A phenylalanine on a loop, beside a helix that begins in a cluster of acidic residues, marks this site on a bacterial thiol-disulfide oxidoreductase. The binder is an antibody Fv, numbered sequentially along each chain. Every structure and binding effect here comes from computation rather than experiment.

Target: MYAMKSKIIQLFCLLLLFACQKNDIEVFNGSNTNLTKLEGSWVVINYWADWCAPCIKEIPELNEFAHENKDIFVFTFNFDQLDQEDLAPVANKFNIKVPSLVTHPRDIWGIQTPPAVPATFFINPNGELSLSLFRPQTKDALNDILLDLKQAF

Starting design: VH: QVQLVQSGAEVKKPGSSVKVSCKASGGTSTMYADHWVRQAPGQGLEYLGYIWLNNGNTNYNEKFKGRVTITADKSTSTAYMELSSLRSEDTAVYYCARDDVSSYDDPRNYWGQGTMVTVSS VL: DVVMTQSPLSLPVTLGQPASISCRSSQSLVDRRGNNKLYWFQQRPGQSPRRLIYKGSNRQSGVPDRFSGSGSGTDFTLKISRVEAEDVGVYYCMQGSKNPRTFGQGTKLEIK

Initially, the heavy chain meets the target loop around F28 and the helix from Q84 to N92. Light-chain R33, K37 and K55 form salt bridges with the target's acidic cluster.

Q: What does heavy-chain S103I do in CDR-H3?

A: Predicted binding stays about the same, so the starting design remains the current lead. Serine and isoleucine both merely graze target P89.

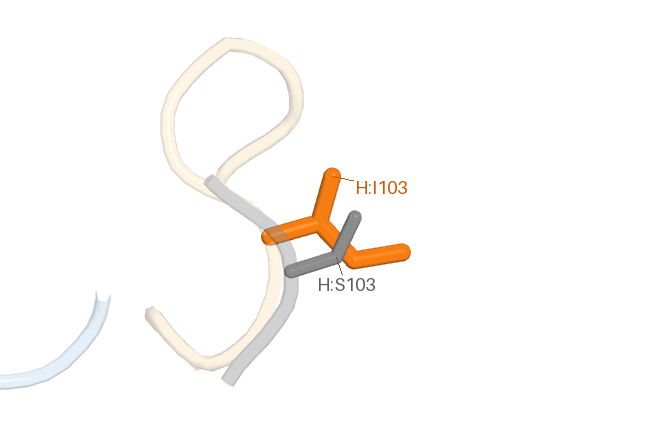
Heavy-chain S103I, with the old side chain gray and the new one orange; target residues, blue in close-ups, are too distant to appear. Only one of the repeated predictions is pictured each time, with dashes for its possible hydrogen bonds; some don't hold up in repeat predictions, and the text doesn't count them.

Q: What about heavy-chain Y104E, next door?

A: It is level by the score and is not kept. Glutamate rests against target P89 as tyrosine does, and heavy-chain V101 picks up target A88. The ring appears dispensable.

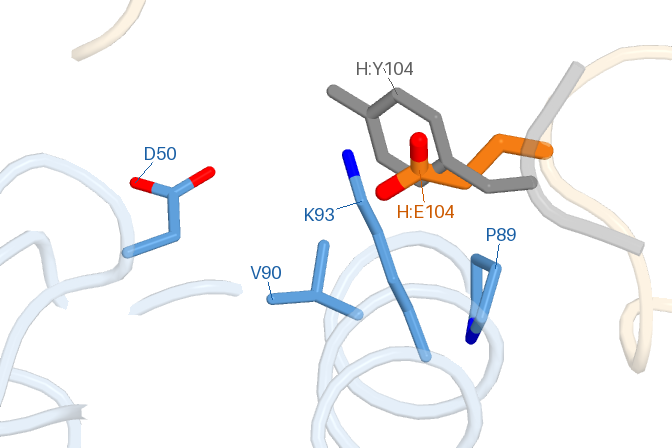
Heavy-chain Y104E with target D50, P89, V90 and K93.

Q: What if a CDR-H1 substitution joins it, giving heavy-chain M31Y/Y104E?

A: The pair is predicted to strengthen binding and becomes the current lead. Like methionine, Y31 lies against target F28, A88 and N92, while E104 stays on target P89. Heavy-chain N55 gains a hydrogen bond to the target G30 backbone, and heavy-chain V101 leaves P89. Since Y104E alone changes little, M31Y probably drives the gain, perhaps because a rigid ring fits better between loop and helix.

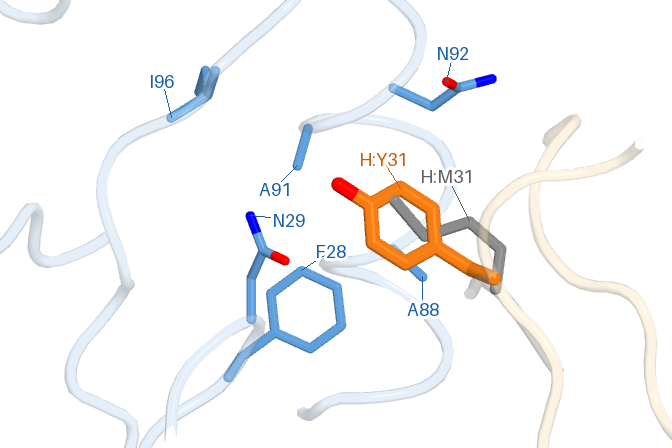
Heavy-chain M31Y among target F28, N29, A88 and N92.

Q: How does heavy-chain A33L/S102T fare?

A: It is superior by the score, and both substitutions carry forward. In CDR-H1, leucine reaches target E85, whereas alanine has no stable contact. In CDR-H3, threonine keeps the backbone hydrogen bond to target N92 and adds packing there. Heavy-chain W52 gains target F28, although E85 loses its salt bridge to light-chain K37 and sits near the like-charged heavy-chain D99. This step alone cannot apportion the credit.

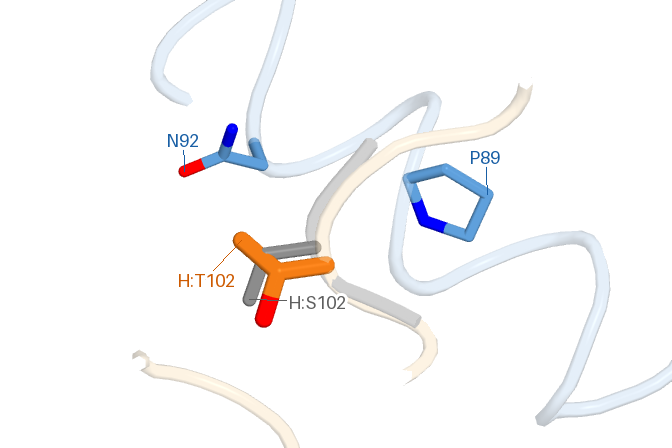
Heavy-chain S102T beside target P89 and N92.

Q: What follows from heavy-chain S103P?

A: The model sees little difference, and the current lead stands. Proline, too, only brushes target P89. Light-chain K37 regains target E85, while heavy-chain T102 loses its backbone bond to target N92.

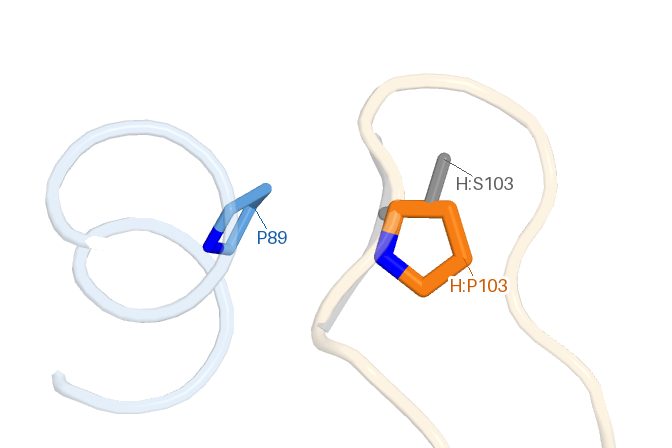
Heavy-chain S103P near target P89.

Q: What happens with heavy-chain Y31F/light-chain G96Y?

A: The variant is far less likely to bind, by the model, and is dropped. It cannot be placed reliably, so contacts offer no explanation. Y31F removes a hydroxyl near target F28, A88 and N92, while G96Y adds bulk where CDR-L3 skims target D83 and E85. Either could be responsible.

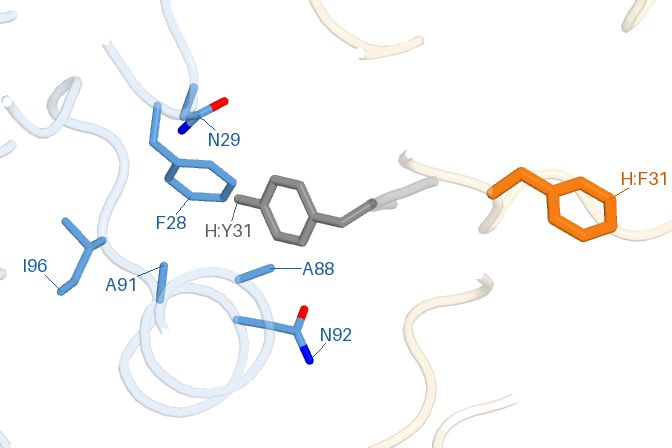
Heavy-chain Y31F, laid onto the earlier design's pose, with target F28, N29, A88 and N92.

Q: And heavy-chain Y31F/N57T?

A: This pair is predicted to weaken binding greatly and is set aside. Again the binding geometry is uncertain. In the current lead, N57 of CDR-H2 hydrogen-bonds to the target backbone at V27, G30 and N32, which the shorter, branched threonine may not manage. Y31F is common to both setbacks, but neither isolates it.

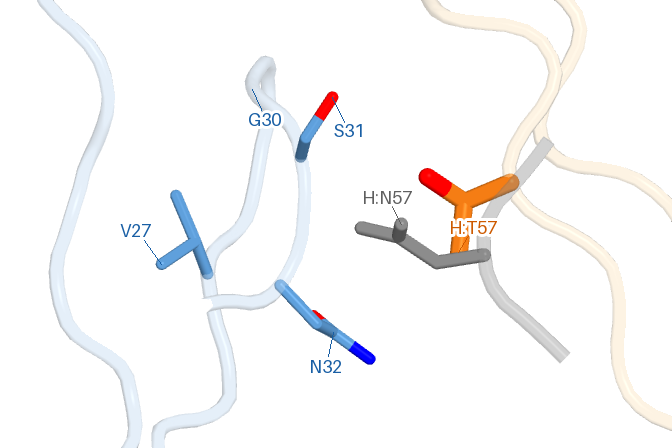
Heavy-chain N57T with target V27, G30, S31 and N32.

Q: What does the reversion heavy-chain T102S show?

A: It scores about the same, so T102 stays. Serine gives up the packing against target N92 but keeps the backbone bond. The extra methyl seems to matter little, which points to heavy-chain A33L as the source of the earlier gain.

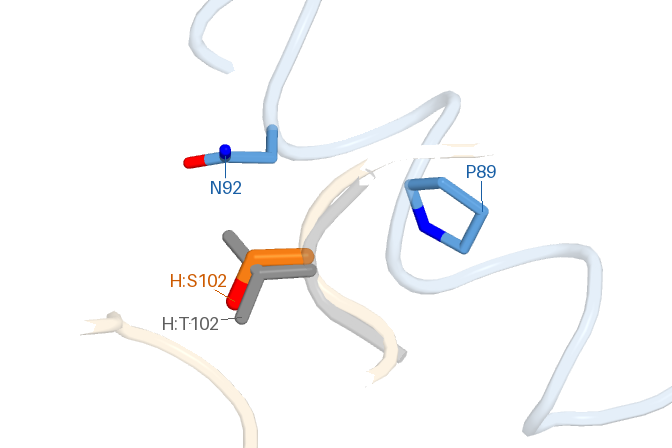
Heavy-chain T102S beside target P89 and N92.

Q: How does heavy-chain N57Y compare with the current lead?

A: It is far inferior by the score and is discarded. Tyrosine hydrogen-bonds to target E26 and touches N32, but the bonds to the V27, G30 and N32 backbone disappear. Heavy-chain W52 and N55 also lose target F28 and G30, respectively. A compact amide, able to donate and accept hydrogen bonds, apparently suits this loop better than a large ring.

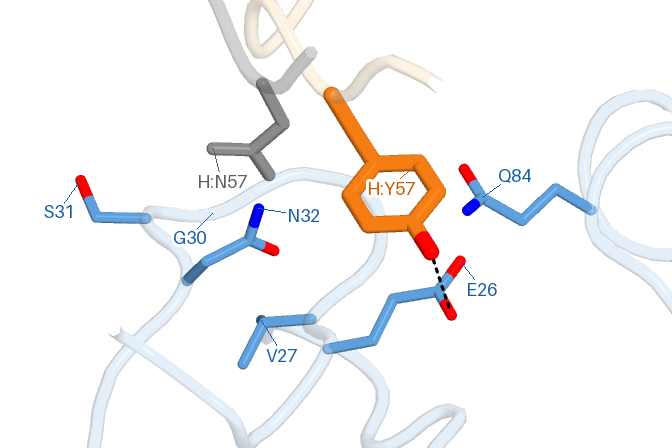
Heavy-chain N57Y with target E26, V27, G30 and N32.

Q: What comes of heavy-chain S103L/light-chain K55R?

A: Predicted binding hardly moves, and neither is kept. Leucine makes only glancing contact with target P89 and N92. In CDR-L2, arginine preserves the salt bridge to target D86, suggesting that either positive side chain serves. Light-chain R32 adds a hydrogen bond to target Q81.

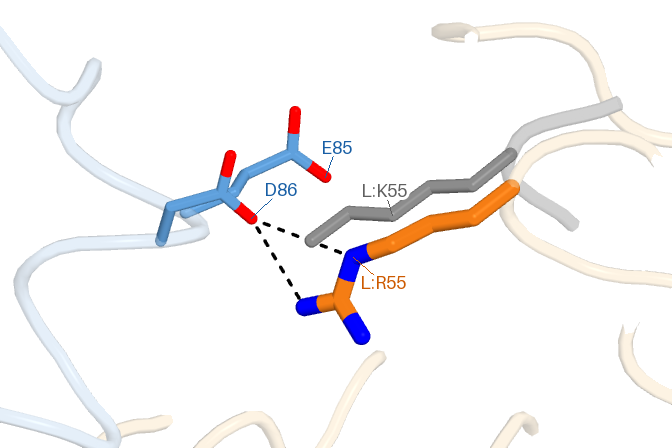
Light-chain K55R with target E85 and D86.

Q: What is the effect of heavy-chain T102W/light-chain R101N?

A: It is predicted to impair binding severely, so the current lead holds. Tryptophan retains threonine's contacts with target N92, but asparagine in CDR-L3 forfeits arginine's salt bridge to target E85. Although light-chain K37 regains E85, heavy-chain W52, N54 and N57 lose contacts with target F28, N29 and S31. Lost charge, added bulk or both may be the cause.

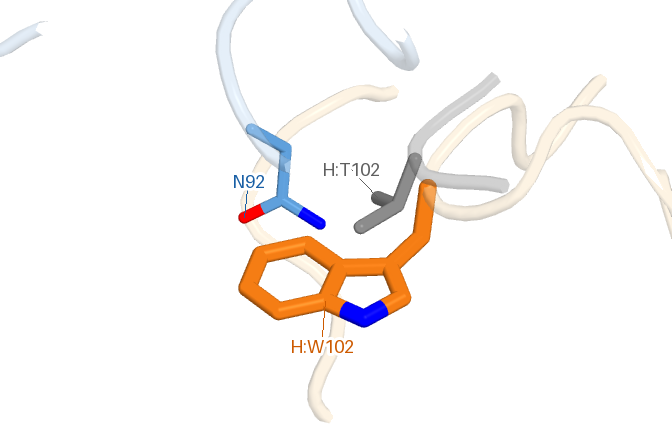
Heavy-chain T102W beside target N92.

Q: Where does heavy-chain T102P/light-chain K37N land?

A: It is much less likely to bind, by the model, and is not adopted. With no dependable structure, the reasons are guesses. Proline constrains a backbone that hydrogen-bonds to target N92, and asparagine removes the CDR-L1 charge that pairs with target D83 and D86.

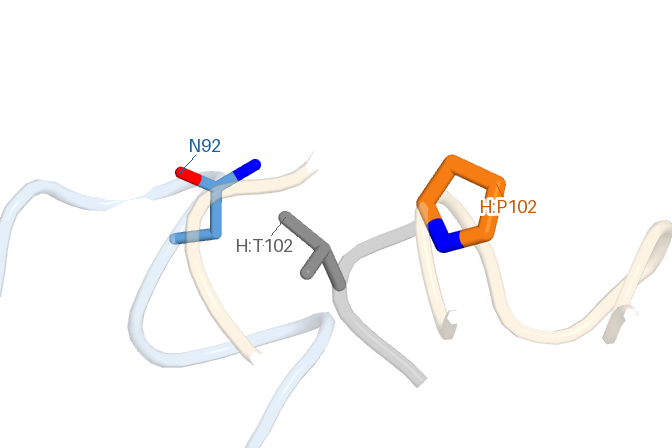
Heavy-chain T102P with target N92.

Q: What about heavy-chain W52Y/T102N?

A: This step is predicted to weaken binding sharply and is rejected. In CDR-H2, tyrosine still meets target F28 and Q84 but lacks tryptophan's hydrogen bond to Q84 and contact with E85. N102 keeps only the backbone bond to target N92. Neighbouring CDR-H2 residues gain a bond to target V27 but lose contacts at N29 and G30. The larger indole may span loop and helix better, though the two substitutions are not separated.

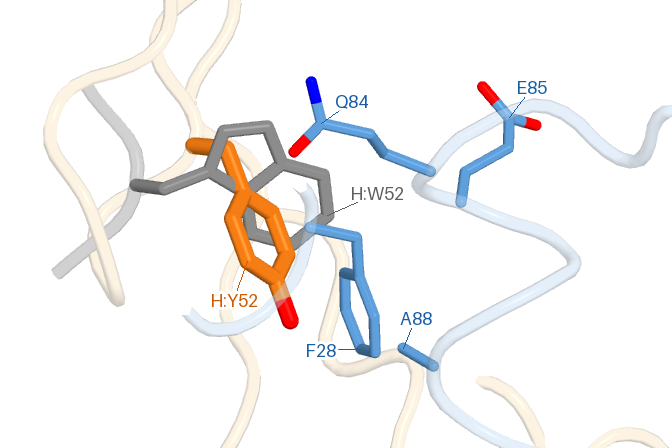
Heavy-chain W52Y among target F28, Q84, E85 and A88.

Q: What does heavy-chain N55D do in CDR-H2?

A: It is predicted to improve binding greatly and becomes the current lead. Asparagine touches target G30 and bonds to its backbone, whereas aspartate does both with N29 and G30. A carboxylate is a strong acceptor for backbone NH groups, which plausibly explains the gain. Heavy-chain Y31 and N54 add packing against target A91 and F28, respectively, while heavy-chain W52 loses its bond to target Q84, so that bond seems dispensable.

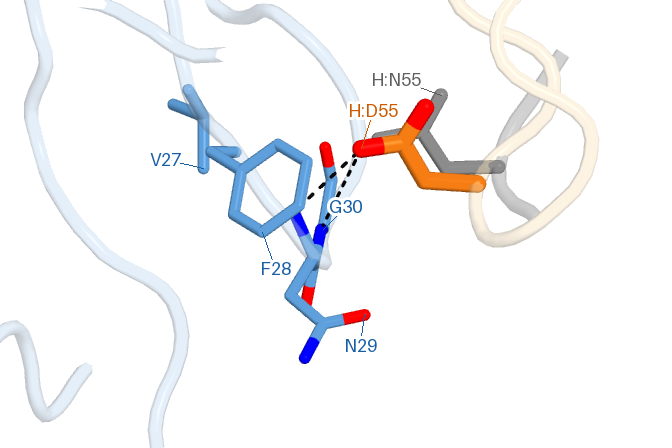
Heavy-chain N55D with target V27, F28, N29 and G30.

The best design overall carries heavy-chain M31Y/A33L/N55D/S102T/Y104E. It is far superior to the start by the score, and its interface is confidently modelled.

Final design: VH: QVQLVQSGAEVKKPGSSVKVSCKASGGTSTYYLDHWVRQAPGQGLEYLGYIWLNDGNTNYNEKFKGRVTITADKSTSTAYMELSSLRSEDTAVYYCARDDVTSEDDPRNYWGQGTMVTVSS VL: DVVMTQSPLSLPVTLGQPASISCRSSQSLVDRRGNNKLYWFQQRPGQSPRRLIYKGSNRQSGVPDRFSGSGSGTDFTLKISRVEAEDVGVYYCMQGSKNPRTFGQGTKLEIK

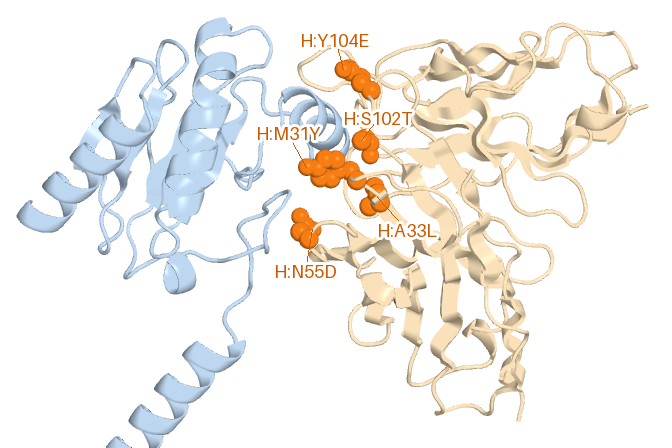
The final complex, with the target pale blue, the binder pale orange and side chains that differ from the start as orange spheres.

Against the target's V27 to N32 loop, the predictions favor compact polar side chains that bond to backbone: aspartate at heavy-chain 55 and asparagine at 57. Around target F28, they favor tyrosine at heavy-chain 31 and probably tryptophan at 52. Leucine at heavy-chain 33 appears helpful, although its E85 contact is not evident in the final model. Opposite the acidic cluster, the favored design keeps positive charge at light-chain 33, 37, 55 and 101.

Heavy-chain 103 and 104 tolerate the replacements tried, and 102 accepts serine or threonine. The predictions argue against a bulky ring at heavy-chain 57. On the weaker evidence of paired substitutions, they also discourage heavy-chain Y31F, W52Y and N57T, tryptophan, proline or asparagine at heavy-chain 102, bulk at light-chain 96, and removing the light-chain charges that face the target's acids.